# Side-chain changes in a nanobody designed against polyhydroxyalkanoic acid synthase

## The starting interface

The starting design is a 124-residue nanobody whose CDR3 loop lies along a strand of the target, polyhydroxyalkanoic acid synthase from Methylobacterium. All structures here are predictions, and every binding outcome is computed from them rather than measured.

Target sequence: MAKPLVVVIPYQIGRAEARRRIDARLGQGRDLVQKAGLTMQDPVWDGDTLAFVVGAMGQTVTGTIAVDDEAARVEVKLPMLLGMFSGKVGQVIADKGGELFAA

Starting design: QVQLVESGGGLVQAGGSLRLSCAASRRTFSFLLMAWFRQAPGKEREFVAKIDWTDGSTTYGDSVKGRFTISRDKGKNTVYLQMDSLKPEDTAVYYCAAGLNNYNTNSPSGYYYWGQGTQVTVSS

Co-folded model of the target and the binder:
């Protein structure tokens, strides 16, 4: 089983504000995925953890964003075929997450 | 805010041993790994060792494998580097680093938090 990509994004804005910012940008995130030729099921919150599913070329990418008081933990399960992109995907998540949660 | 503080550096004769410590200023809920890097004058920062904070698995740079041992004490938020059979080539500033991701972890770019460094000097 492939190891999930994990990115932790520290912030000072707090849990509630981080959740609001994620919610405010769910539509934009869906649009970006669709422009890349991918599909996305509606994300679902379970407590403070958002679950998402993205479809790409017959493959399924799943992930979670767990929101805590001082950081968000993003986990992404890339299929083995896409494992070579984990570094680039991780960097994009870190960069965009840092921008999203900036004070 | 996380601060990493290295200690244990100093002057030692070739063949000797040193133990470095790196204490984190708070609990490591966000850490995925901790690592040691080193930088000799005029050279790039070189990967020395890393340890997965959760399962304790370790990886070593080729130049130190068999001589250095990384370990951690989760209760003290501390990582250690036991350095045995020291050589003059090990002379460097040693940096502790903590990673918030699990990619590019043999490179300085994979680490978010850094200590200020501790000097290790190995004399002939």

Numbering is sequential along each chain and follows no antibody scheme. Target residues are labelled as such, and all others belong to the binder.

In CDR3, Leu100 and Asn102 form backbone-to-backbone hydrogen bonds with target Val8 and Val6, respectively, much as neighbouring strands do in a sheet. Tyr103 lies against target Leu5 and a nearby helix, while Tyr112 meets target Pro10. From CDR1, Leu32 rests on target Val6. Each new design is built from and compared with the best so far, called the baseline.

## The target strand and the loops facing it

The first design has tyrosine in place of Leu100 and aspartate in place of Asn102. The leucine sits against target Val8 and Pro10, and the asparagine hydrogen-bonds to the backbone of target Pro4 and Val6. Predicted binding is reduced, and the binder's placement becomes uncertain. Aspartate lacks the amide that donates hydrogen bonds, although either change could be responsible.

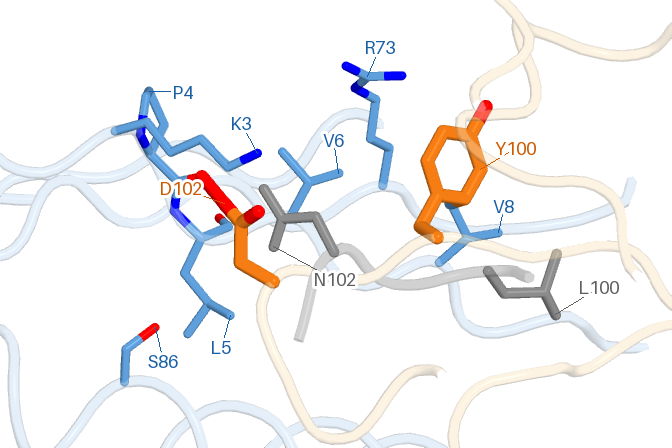
Tyr100 and Asp102 are shown near target Pro4, Val6 and Val8, with old side chains gray, new ones orange and target residues blue. Throughout, dashed lines are the polar contacts of just the one model drawn; a bond that most other predictions lack is treated as absent in the text.

The next design has only threonine in place of Leu100, the residue covering target Val8 and Pro10. The result is a predicted loss, with no reliable model of the complex. Threonine is shorter and more polar, so it probably covers this hydrophobic patch less well.

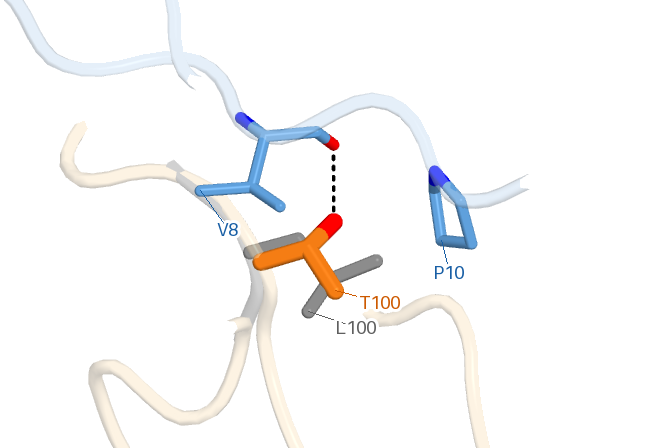
Threonine in place of Leu100 is shown beside target Val8 and Pro10.

Lysine in place of Asp52, a CDR2 residue without a consistent target contact, is paired with serine in place of Asn102, which bonds to the target backbone. This design is predicted to bind worse, and its contacts are unresolved. Serine may be too short to keep those bonds, and lysine may add an unfavorable charge.

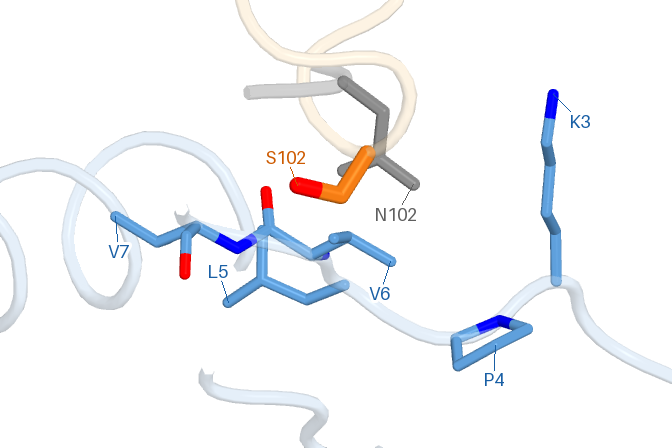
Serine in place of Asn102 is laid onto the earlier design's pose, alongside target Lys3 through Val7.

Histidine in place of Tyr103 alters the ring that contacts target Leu5, Gly87, Gly90 and Gln91. The predicted effect is negative, and no dependable pose emerges. Glycines leave a helix backbone exposed, and tyrosine plausibly covers that surface better than the smaller histidine does.

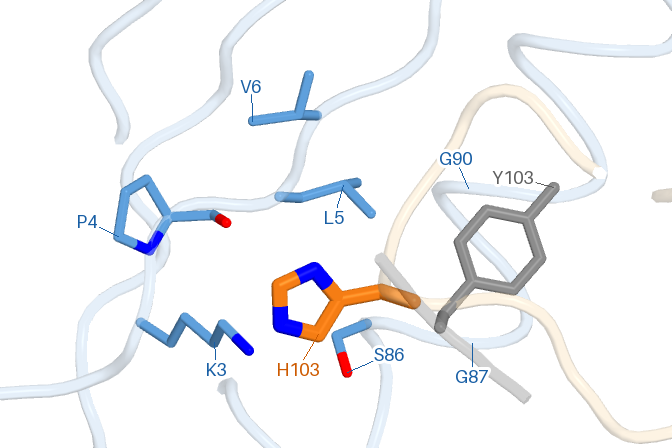
Histidine in place of Tyr103 appears with target Leu5, Ser86, Gly87 and Gly90.

Glutamate in place of Asp52 lengthens an acidic side chain that has no regular partner on the target. Predicted affinity is higher, and this design becomes the baseline. Glu52 just reaches target Lys3. Charge attraction may help, though so faint a contact is only a partial explanation.

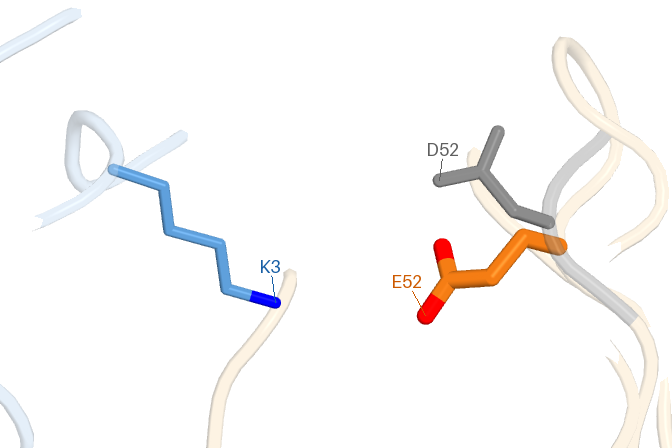
Glutamate in place of Asp52 is shown with target Lys3.

## CDR3 and neighbouring CDR1 positions

Asparagine in place of Leu100 comes with phenylalanine in place of Tyr103. In the baseline, the leucine contacts target Val8 and Pro10, and the tyrosine hydrogen-bonds to the backbone of target Gly90 and Gln91. A large predicted loss follows, leaving the binding geometry unclear. Removing a hydrophobic side chain and removing the ring's hydroxyl could both contribute.

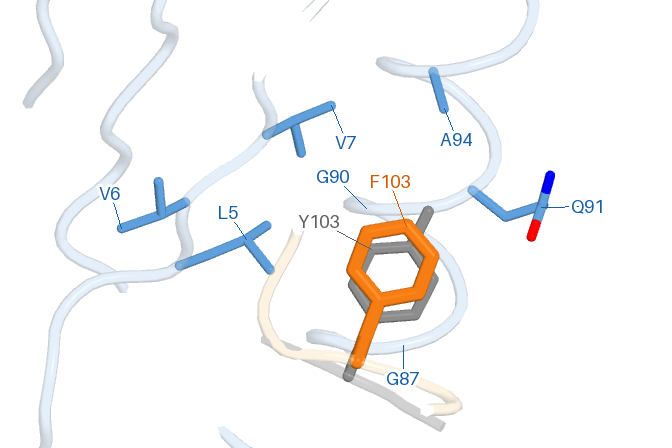
Phenylalanine in place of Tyr103 is drawn near target Leu5, Gly87, Gly90 and Gln91.

Another design carries tryptophan in place of Leu100, over target Val8 and Pro10, and serine in place of Asn101, which grazes target Val6 and Val7. It is predicted to bind far worse and cannot be placed with confidence. The bulky indole may hinder backbone pairing, but its effect is not separable from that of the serine.

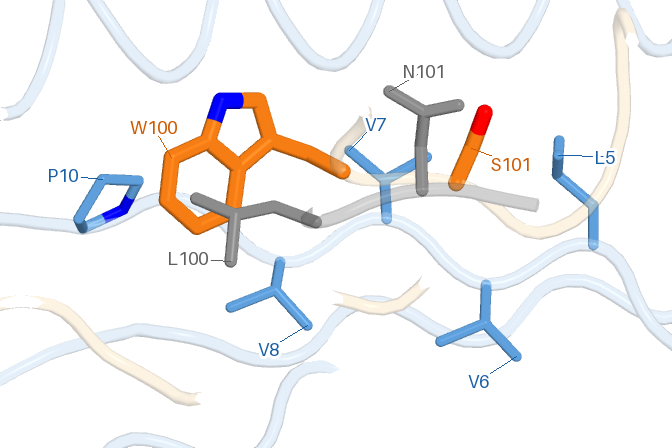
Trp100 and Ser101 are shown along target Leu5 through Val8, with target Pro10.

Histidine in place of Ser30 accompanies tyrosine in place of Leu100. Both original residues meet target Val8, the serine only lightly. Predicted binding is sharply reduced, with no trustworthy contacts to inspect. A poor fit for aromatic rings at position 100 would be consistent with this, though the histidine may share responsibility.

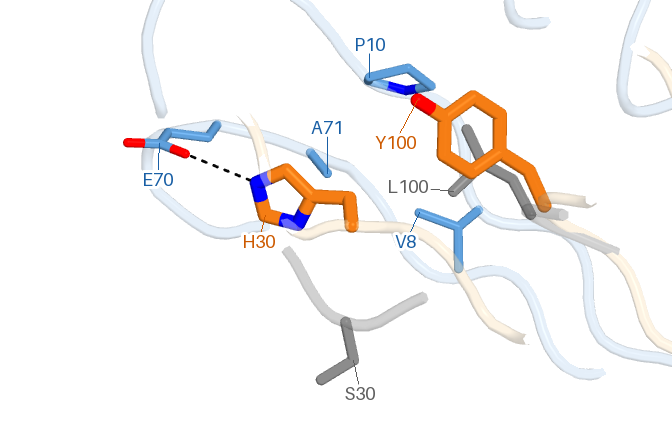
His30 and Tyr100 appear with target Val8, Pro10, Glu70 and Ala71.

Glycine in place of Leu32 removes a side chain that rests on target Val6 and Val8 in the baseline. Predicted affinity is much lower, and the complex is poorly defined. The likely cost is lost hydrophobic contact with the valines, perhaps compounded by a more flexible loop.

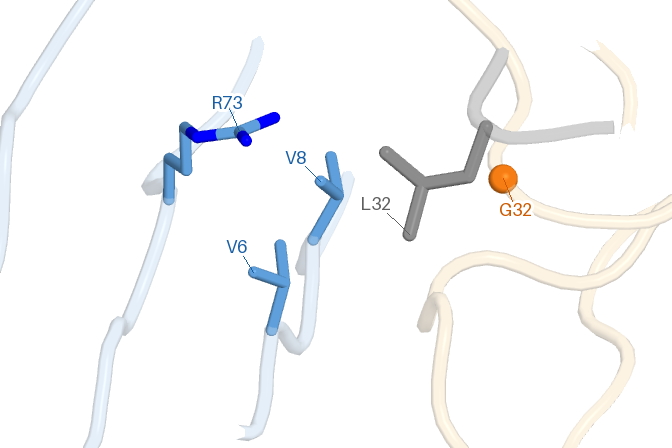
Glycine in place of Leu32 is shown near target Val6, Val8 and Arg73.

The next design has threonine in place of both Ser30, which brushes target Val8, and Tyr112, which lies against target Pro10. The predicted effect is positive, and both changes join Glu52 in the baseline. Neither threonine keeps a stable target contact, so the contacts do not explain the gain. The ring at position 112 does appear dispensable.

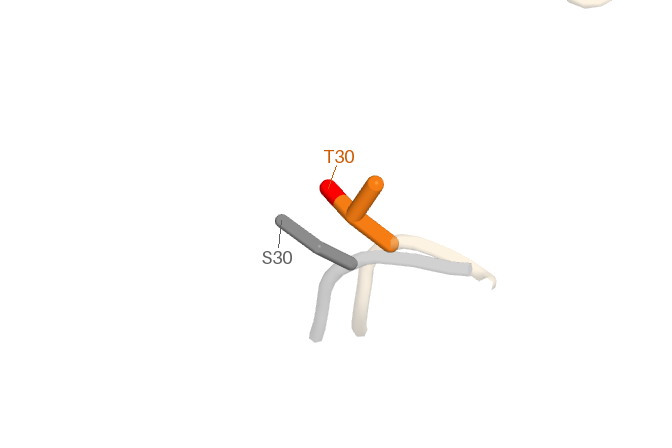
Threonine in place of Ser30 is shown, with no target residue near enough to draw.

Aspartate in place of Asn101 puts a charge on a residue that now sits against target Val7. This single change gives a large predicted loss and an uncertain pose. Because the two side chains are similar in shape, the probable cause is a charge beside a nonpolar surface or the loss of a hydrogen-bond donor.

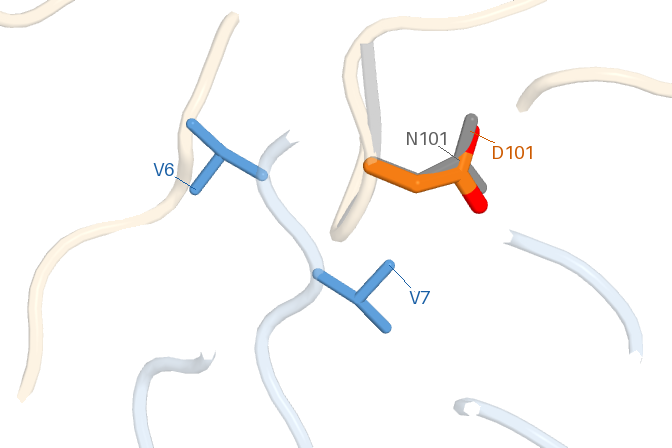
Aspartate in place of Asn101 is drawn beside target Val6 and Val7.

Asparagine in place of Leu33, which has no persistent target contact, is combined with tyrosine in place of Leu100 at target Val8 and Pro10. The predicted effect is strongly negative, and the binder has no well-defined position. Tyrosine may again fit poorly, while the change at position 33 could disturb the binder's own packing.

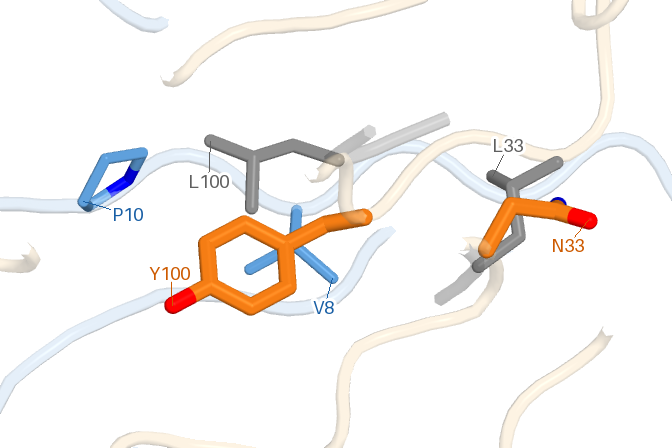
Asn33 and Tyr100 are shown with target Val8 and Pro10.

## The charged flanks and the strand between them

Lysine in place of Thr28 is paired with glutamate in place of Asp55. The threonine touches and hydrogen-bonds to target Glu70, whereas the aspartate has no steady partner. Predicted binding is essentially unchanged, and the baseline stays. Lys28 still contacts target Glu70 but forms neither the hydrogen bond nor a salt bridge, and Glu55 remains unengaged. That hydrogen bond may matter little, or charge attraction may offset its loss.

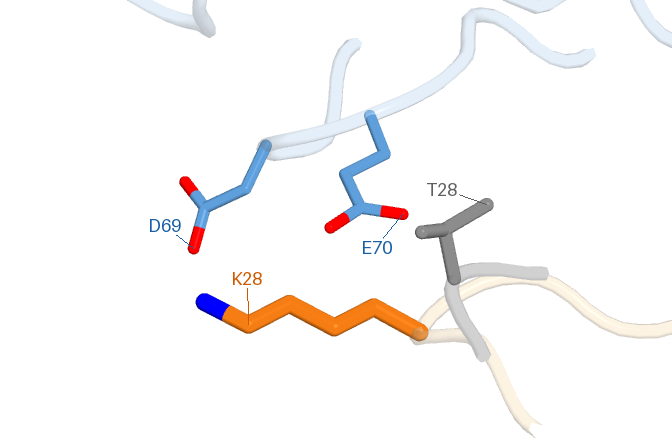
Lysine in place of Thr28 appears beside target Asp69 and Glu70.

Lysine in place of Glu52 and phenylalanine in place of Tyr113 alter residues in marginal contact with target Lys3 and Pro10, respectively. Predicted affinity is lower. Lys52 brings a positive charge close to target Lys3, and Phe113 makes no lasting contact. Repulsion is a plausible cause, although the design does not isolate it.

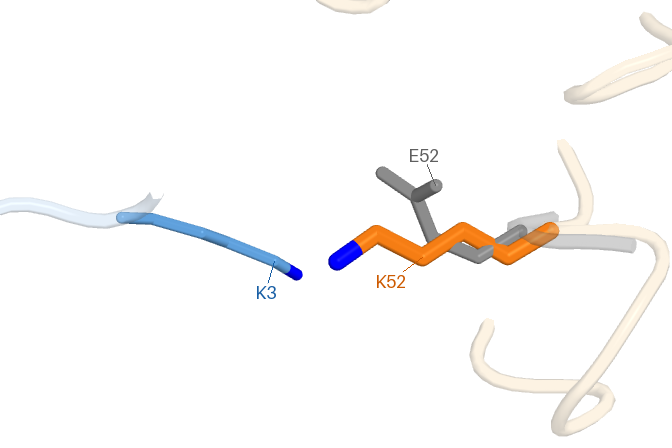
Lysine in place of Glu52 is shown with target Lys3.

Proline in place of Leu32, on target Val6 and Val8, comes with aspartate in place of Glu52, at the edge of target Lys3. Predicted binding is improved, and both changes enter the baseline. Pro32 keeps the valine contacts, and the restored Asp52 now lies against target Lys3 and forms a salt bridge with it.

Elsewhere, Arg26 gains a salt bridge with target Glu70, and Phe29 settles onto target Val8. Thr28 loses its packing against target Glu70, and Tyr103 its hydrogen bond to target Gly90. Since Asp52 forms no salt bridge in the starting design, proline may be helping to reseat the loops, but neither change can be credited alone.

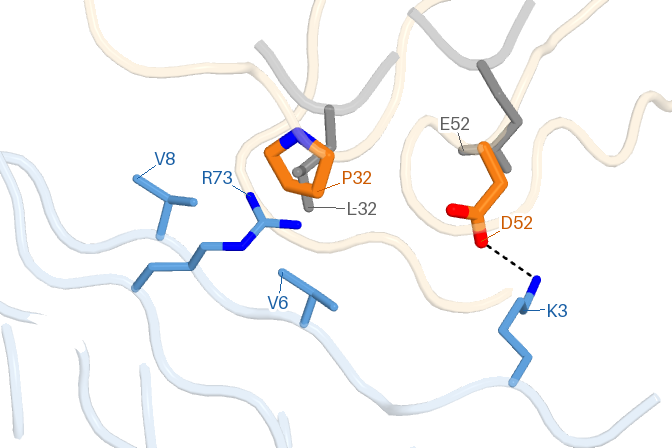
Pro32 and Asp52 are drawn with target Lys3, Val6, Val8 and Arg73.

Asparagine in place of Arg27, which skims target Glu70, accompanies glutamate in place of Leu100, over target Val8 and Pro10. The design is predicted to bind much worse. Asn27 retains its light contact. Glu100 keeps the backbone hydrogen bond but loses the hydrophobic packing, while Val2 and Tyr113 now meet target Pro10. This suggests that backbone pairing needs the support of a suitable nonpolar side chain.

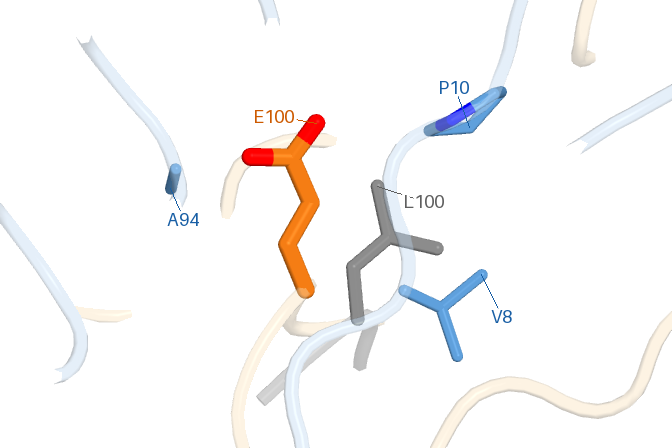
Glutamate in place of Leu100 is shown near target Val8, Pro10 and Ala94.

Aspartate in place of Ser57 adds an acid where the serine only brushes target Lys3. Predicted affinity is about the same, so the change is not kept. Both Asp57 and Asp55 form salt bridges with that lysine. Further partners may add little when Asp52 already pairs with it, since charged groups pay a price for shedding water.

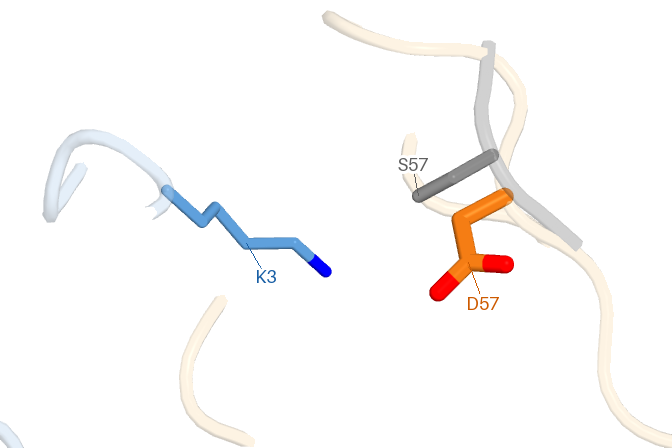
Aspartate in place of Ser57 appears next to target Lys3.

Glutamate in place of Asp52 is combined with glycine in place of Asn102. The aspartate pairs with target Lys3, and the asparagine engages target Pro4, Leu5 and Val6. The outcome is a large predicted loss, without a credible pose. Glutamate is favorable at position 52 in an earlier design, so the missing amide and looser backbone at position 102 are the likelier causes, though the surroundings have since changed.

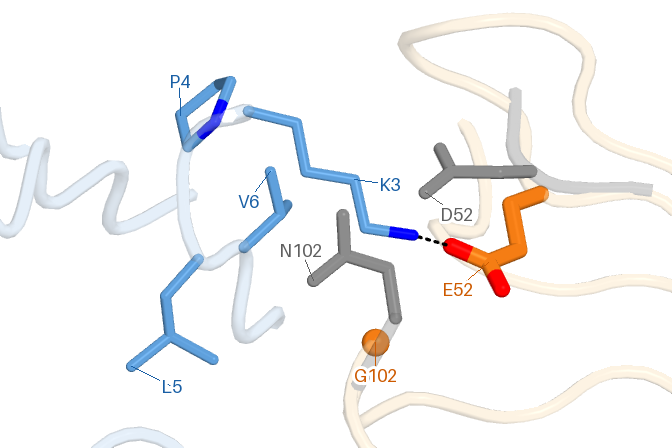
Glu52 and Gly102 are shown along target Lys3 through Val6.

## The interface as a whole

The best design has threonine in place of Ser30, proline in place of Leu32 and threonine in place of Tyr112, with position 52 back at its original aspartate. It is predicted to bind far better than the starting design, and its interface is modelled with moderate confidence.

Final design: QVQLVESGGGLVQAGGSLRLSCAASRRTFTFPLMAWFRQAPGKEREFVAKIDWTDGSTTYGDSVKGRFTISRDKGKNTVYLQMDSLKPEDTAVYYCAAGLNNYNTNSPSGYTYWGQGTQVTVSS

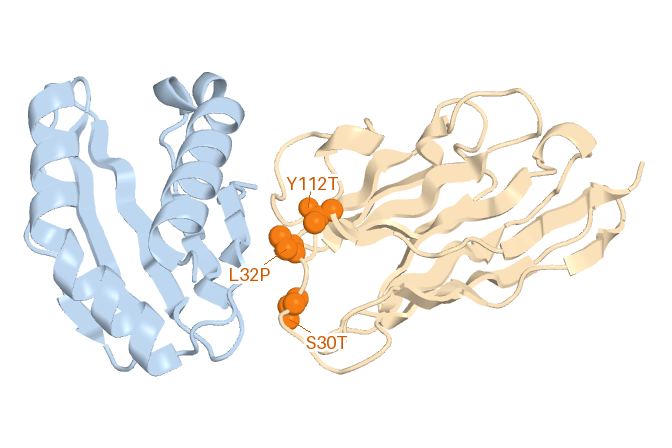
The final complex is shown with the target pale blue, the binder pale orange and side chains that differ from the start as orange spheres.

The predictions favor a CDR3 that pairs with the target strand and covers its hydrophobic side chains. This means leucine at position 100 over target Val8 and Pro10, neutral asparagine at 101, a hydrogen-bonding asparagine at 102, and tyrosine at 103 against target Leu5 and the helix. Every design that alters this stretch shows a predicted loss, though position 102 is never changed alone.

Around this core, the predictions favor a nonpolar residue such as proline or leucine at position 32, against target Val6 and Val8, and an acid at 52 within reach of target Lys3. Phe29 and Thr54 add modelled packing, while Arg26 and Thr28 engage target Glu70. Extra salt bridges to target Lys3 bring no predicted gain. The predictions argue against polar, charged or bulky aromatic residues at position 100, aspartate at 101, glycine at 32 and, less certainly, a positive charge at 52.